A tryptophan sits on a strand of our target, a rhodanese-related sulfurtransferase from Streptomyces, with leucines, an arginine and acidic loops around it. Let's follow a nanobody on this surface, one mutation at a time. Every structure and outcome here is computed rather than measured.

Here is the target: MSDAEPLLDWLQNWYAQQCDGDWEHEWGVKIATLDNPGWTIEIDLEETDLEEREYSLQGFSRSTQDWVRTWTAEKTFHAACGPGNLTEALALFRTWATTTAPWTGAEPETPNR

And here is the starting nanobody: QLQLVESGGGLVQAGGSLRLSCTASGSGYYMGWFRQGPGKEREFVAVINPSGSSTSYVDSVKGRFTISRDNAKNTLYLQMNSLKSEDTAVYYCAAFGFKGYIFYLYWGKGTRVTVSS

Predicted starting complex, target first:
Amino acid sequence: MSDAEPLLDWLQNWYAQQCDGDWEHEWGVKIATLDNPGWTIEIDLEETDLEEREYSLQGFSRSTQDWVRTWTAEKTFHAACGPGNLTEALALFRTWATTTAPWTGAEPETPNR
Amino acid sequence: QLQLVESGGGLVQAGGSLRLSCTASGSGYYMGWFRQGPGKEREFVAVINPSGSSTSYVDSVKGRFTISRDNAKNTLYLQMNSLKSEDTAVYYCAAFGFKGYIFYLYWGKGTRVTVSS
């Protein structure tokens, strides 16, 4: 794990790398709130080097408000998480996007209902 | 509250086949199979999107297991071929996704699969 630039700067730079005068007219990054409460993240992967990367559902639940789920589907990276887990969810995207090994999913040791 | 009811588990010899089913009381979710083997954590097996057009699998089951769904019956399937002893586990159906601005994740109670040598 490299000594990372701040996570938000990393995400900004990742987005800027996808921008070629065409991609950003169709695709992008969306972060919004959920009524759980929580956050959702959608990051479009079309025409990026992540488009064909295989995925398995990953996440954890430590409590009803402390949880993350991430997955890819339909060439989009998705996350849903608790109200305090936005940074952790974005860090999972960075880890997935920058690792060469495919992910394999597992439930956390403390399963959420 | 979404209800998920698995069926189709049982005892099968190595090399054999088994088909699991999971009937859901609602629609519009991603659905998937997870499993928990003896002394192990619950692990991902396969997932399918709401329309049934996109699937993903853990590497250890690729080419042997096929996930599918029949949306007219709200039923998820897992066809398991070329079964191995390491496939022995309780298999759980899961459904997840968004309805409006709420993320949902539901689990079934599981169905046991035992693969004997």

That tryptophan is target W71. We number sequentially along each chain, without an antibody scheme, and compare each variant with the baseline, the best design so far.

## Round 1: S56I

S56I is predicted to destabilize the complex severely. Binder S56 hydrogen-bonds to the backbone of target Y55, and with isoleucine no reliable pose emerges. Perhaps a branched, oily side chain suits this polar spot poorly.

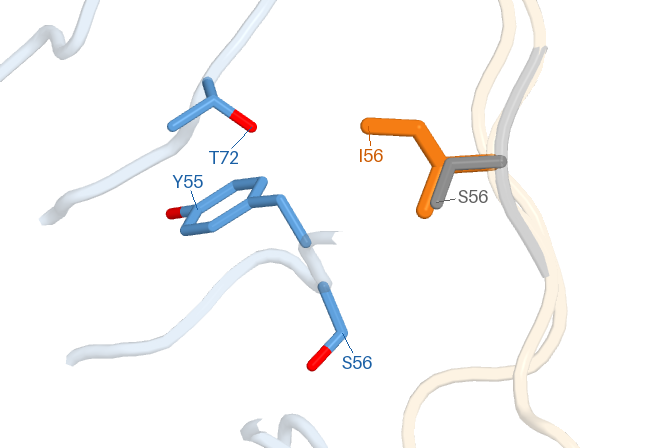
S56I overlaid on the baseline pose near target Y55, with the old side chain gray, the new orange and target residues blue. Each close-up shows one of several predicted models, with close polar atoms joined by dashes; some don't hold up in repeat predictions, and the text doesn't count them.

## Round 2: F103E

After F103E, predicted affinity is far lower. The binder's ring lies against target W67, R69, W71 and A80, while the glutamate variant cannot be placed confidently. Even with an arginine nearby, charge seems a poor substitute for that packing.

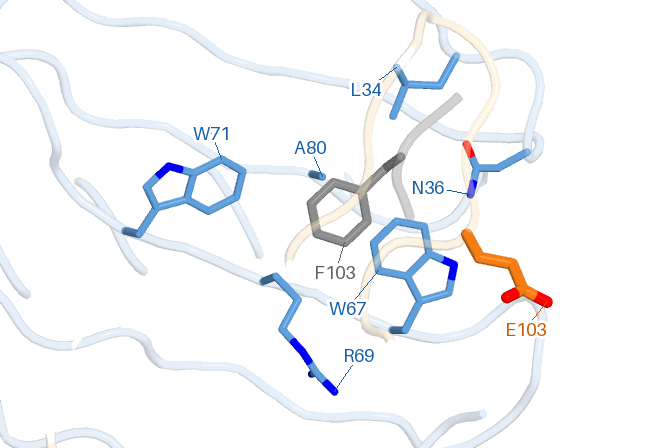
F103E on the baseline pose, among target W67, R69 and W71.

## Round 3: Y30T

If the binder takes on Y30T, we expect badly impaired engagement. Binder Y30 rests on target A73 and hydrogen-bonds to E74. Threonine, probably too short to replace it, leaves the pose uncertain.

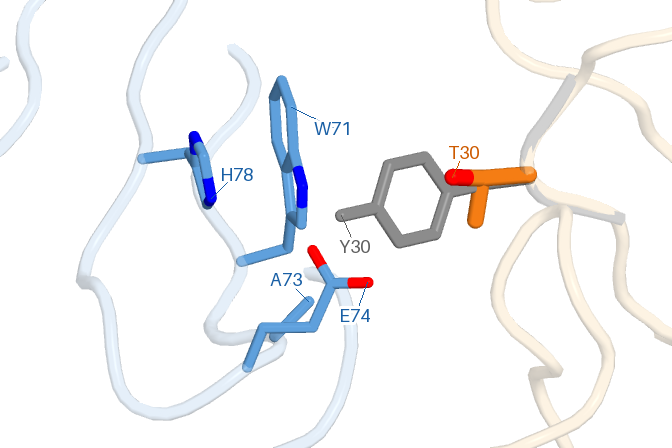
Y30T on the baseline pose, beside target A73 and E74.

## Round 4: Y101R

Under Y101R, predicted affinity climbs sharply. Tyrosine offers only a backbone hydrogen bond to target D35. Arginine keeps it, packs against D35, forms a salt bridge with it and hydrogen-bonds to target T33. Putting a long, positive side chain beside this acid apparently outweighs the contacts that binder F34 and R42 lose with target E107. This becomes our baseline.

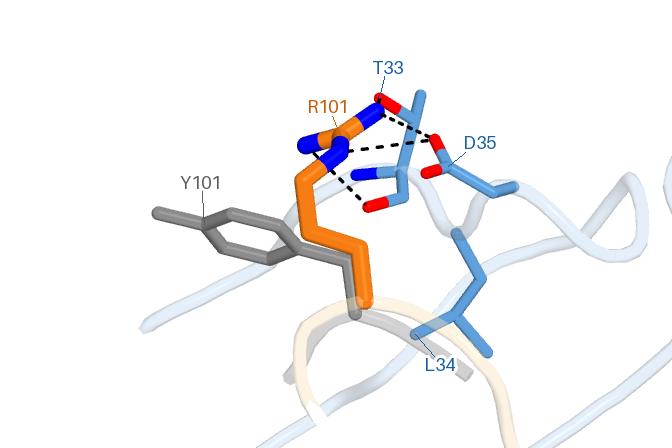
Y101R beside target T33, L34 and D35.

## Round 5: L105G

Modelled engagement falls steeply with L105G. Binder L105 only grazes target R69, yet glycine yields no dependable pose. So light a contact hardly explains this; glycine may loosen the loop.

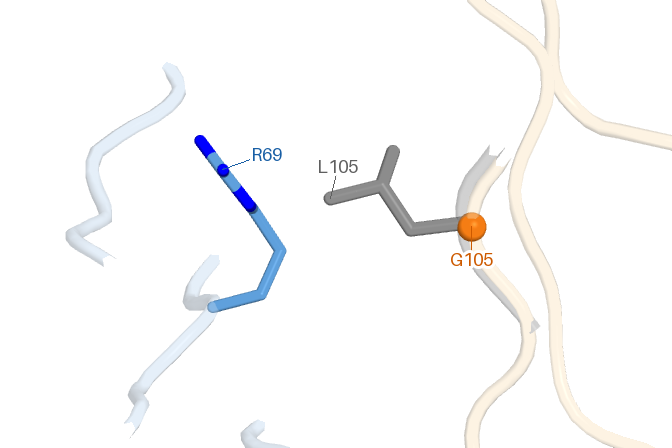
L105G on the baseline pose, near target R69.

## Round 6: F98V

Now F98V, and its predicted consequence for binding: little difference. Binder F98 covers target L34, T40, W71 and A80, whereas valine just brushes the first two. Elsewhere, binder N49 gains a hydrogen bond to target E74 and binder I102 stops packing against target D35. These shifts may offset each other. We keep phenylalanine.

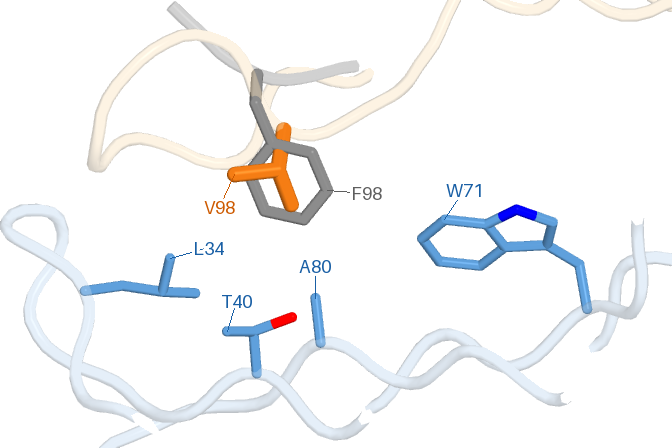
F98V among target L34, T40, W71 and A80.

## Round 7: L105E

L105E stabilizes the modelled complex. A glancing contact with target R69 becomes a salt bridge, so charge pairing is the likely reason. Binder F34 and V58 also gain packing against target E107 and T104, respectively. We carry E105 forward.

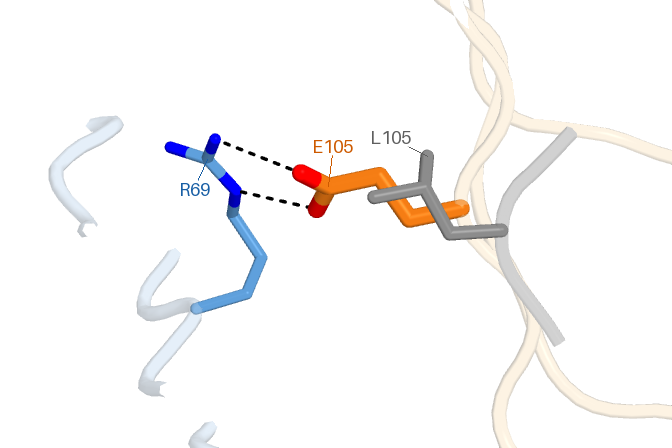
L105E beside target R69.

## Round 8: F103Y

After F103Y, computed affinity is about the same. Tyrosine keeps the ring's packing and the backbone hydrogen bond to target N36, though a salt bridge between binder R42 and target E107 goes. The added hydroxyl seems tolerated without helping, so F103 stays.

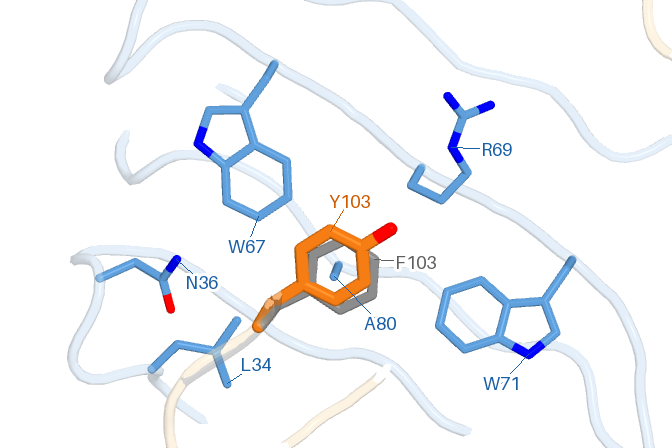
F103Y among target N36, W67, R69 and W71.

## Round 9: Y30V

Give the binder Y30V, and engagement is expected to weaken. In this baseline, Y30 lies against target W71 and A73. Valine scarcely reaches W71, suggesting that hydrophobicity without the ring's size is insufficient.

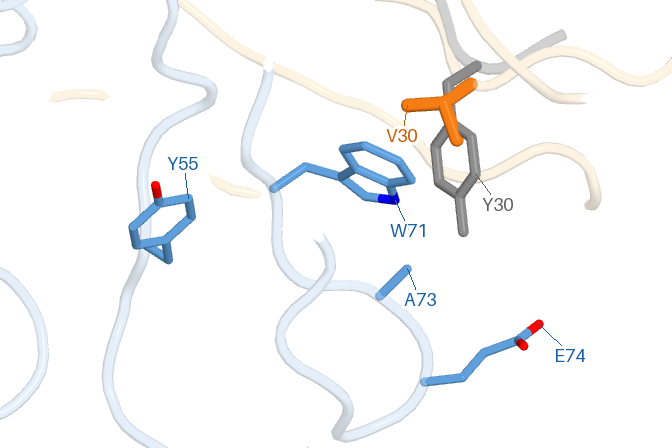
Y30V near target W71 and A73.

## Round 10: Y30D

Under Y30D, predicted affinity moves downward. Short, charged aspartate gives up the packing on target W71 and A73 and finds no lasting contact in exchange. Again, the missing ring is the likely cause.

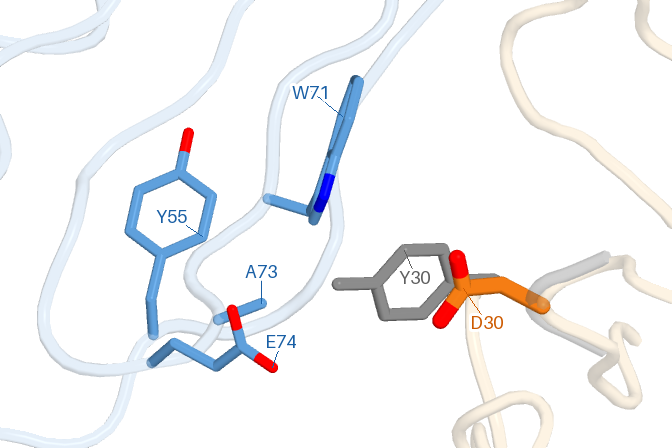
Y30D near target W71, A73 and E74.

## Round 11: S56R

With S56R, modelled engagement holds roughly steady. Binder S56, now hydrogen-bonded to target E54, gives way to an arginine resting on the target's own S56. Binder R42 loses its salt bridge to target E107, and binder V58 its packing on target T104. Recall isoleucine: polarity or flexibility may matter more here than size. Serine stays.

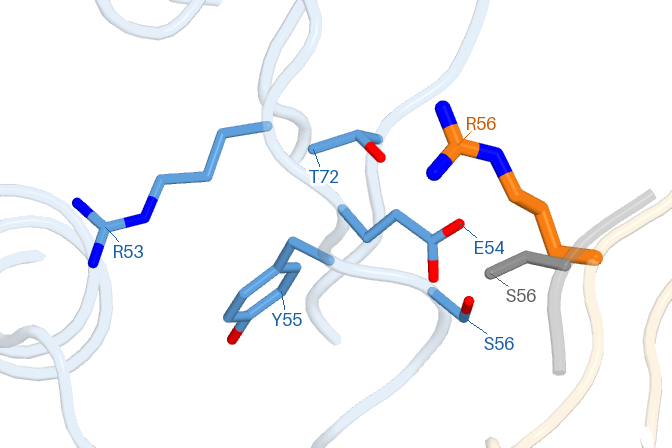
S56R near target E54, Y55 and S56.

## Round 12: F103Q

Next, F103Q, and its computed effect on binding: a large loss. Without the ring against target W67, R69, W71 and A80, no convincing pose appears. Glutamine is neutral, so glutamate's charge was probably not the whole problem earlier.

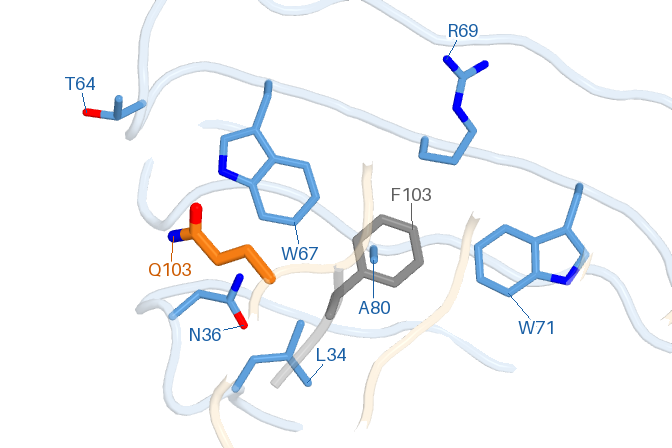
F103Q on the baseline pose, among target W67, R69 and W71.

## Round 13: E105T

E105T greatly destabilizes the predicted complex. Threonine only skims target R69, and the salt bridge disappears. Binder F34 and R42 also lose contacts with target E107, and binder F44 its backbone hydrogen bond to target G105. Both charge and reach may count here.

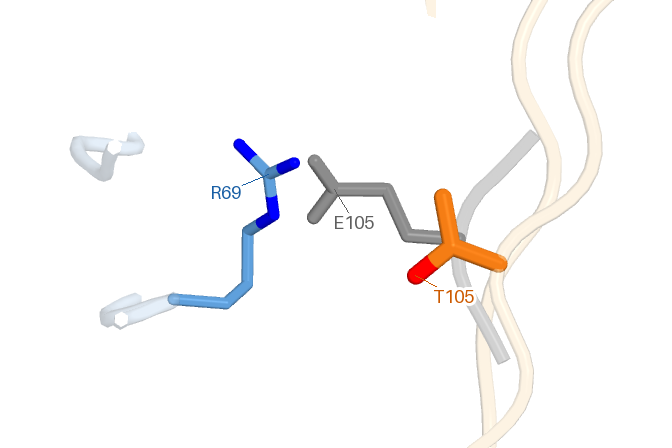
E105T beside target R69.

## Round 14: F103P

After F103P, expected affinity is much lower, and the pose is unresolved. Proline cannot reproduce the aromatic packing against target W67 and W71, and it may also disrupt the backbone hydrogen bond to target N36.

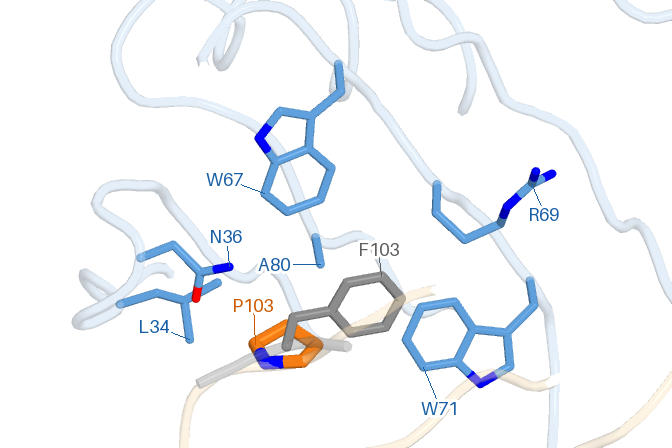
F103P on the baseline pose, near target N36, W67 and W71.

## Round 15: F96R

If we introduce F96R, engagement is predicted to suffer heavily. Binder F96 presses against target L57 and W71, while the arginine variant has no trustworthy placement. Burying a charge against those nonpolar surfaces is probably costly.

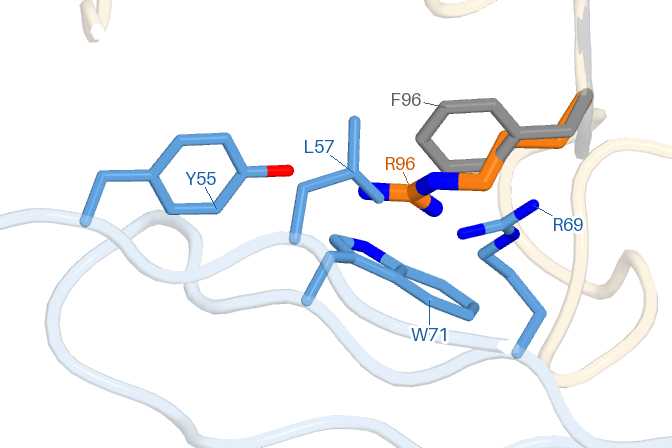
F96R on the baseline pose, near target L57, R69 and W71.

## Round 16: N49S

Under N49S, computed affinity moves upward. Binder N49 makes only marginal contact with target E74, and serine has no consistent target partner. Binder F44 and V58 even lose packing on target G105 and T104, respectively. The contacts don't explain this gain, but S49 joins the baseline.

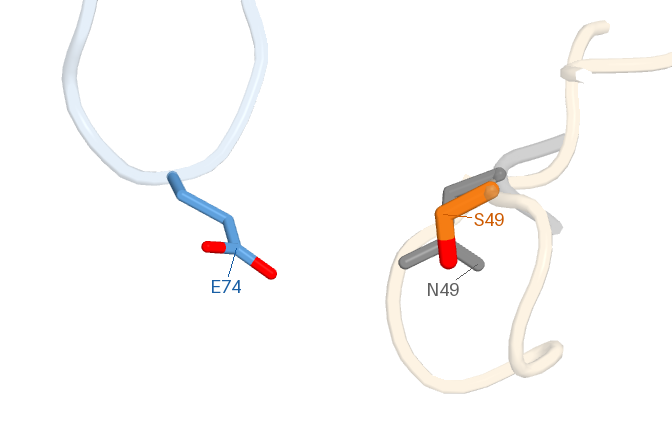
N49S near target E74.

## What this target wants

The best design overall carries Y101R, L105E and N49S, and is predicted to bind far better than the start.

Here is its sequence: QLQLVESGGGLVQAGGSLRLSCTASGSGYYMGWFRQGPGKEREFVAVISPSGSSTSYVDSVKGRFTISRDNAKNTLYLQMNSLKSEDTAVYYCAAFGFKGRIFYEYWGKGTRVTVSS

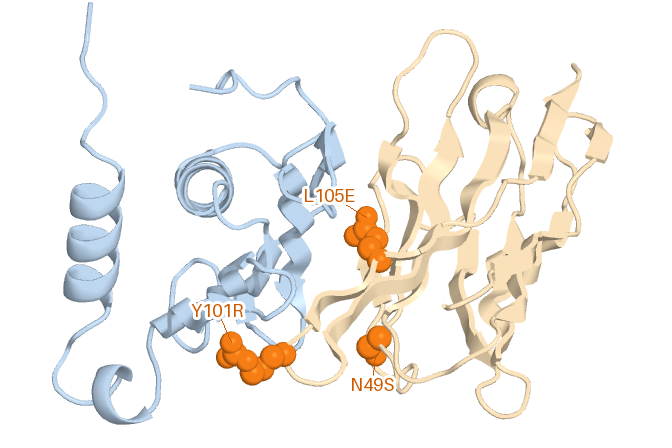
The final complex, target pale blue and binder pale orange, with the side chains from N49S, Y101R and L105E as orange spheres.

So what do the predictions favor? First, aromatic rings around target W71: binder Y30, F96, and phenylalanine or tyrosine at 103. Binder F98 also lies there, but valine serves about as well. Second, complementary charges, with binder R101 meeting target D35 and binder E105 meeting target R69. On the binder they also prefer serine to asparagine at 49, and accept serine or arginine at 56.

They argue against isoleucine at binder position 56, arginine at 96, glycine or threonine at 105, and giving up the ring at either 30 or 103.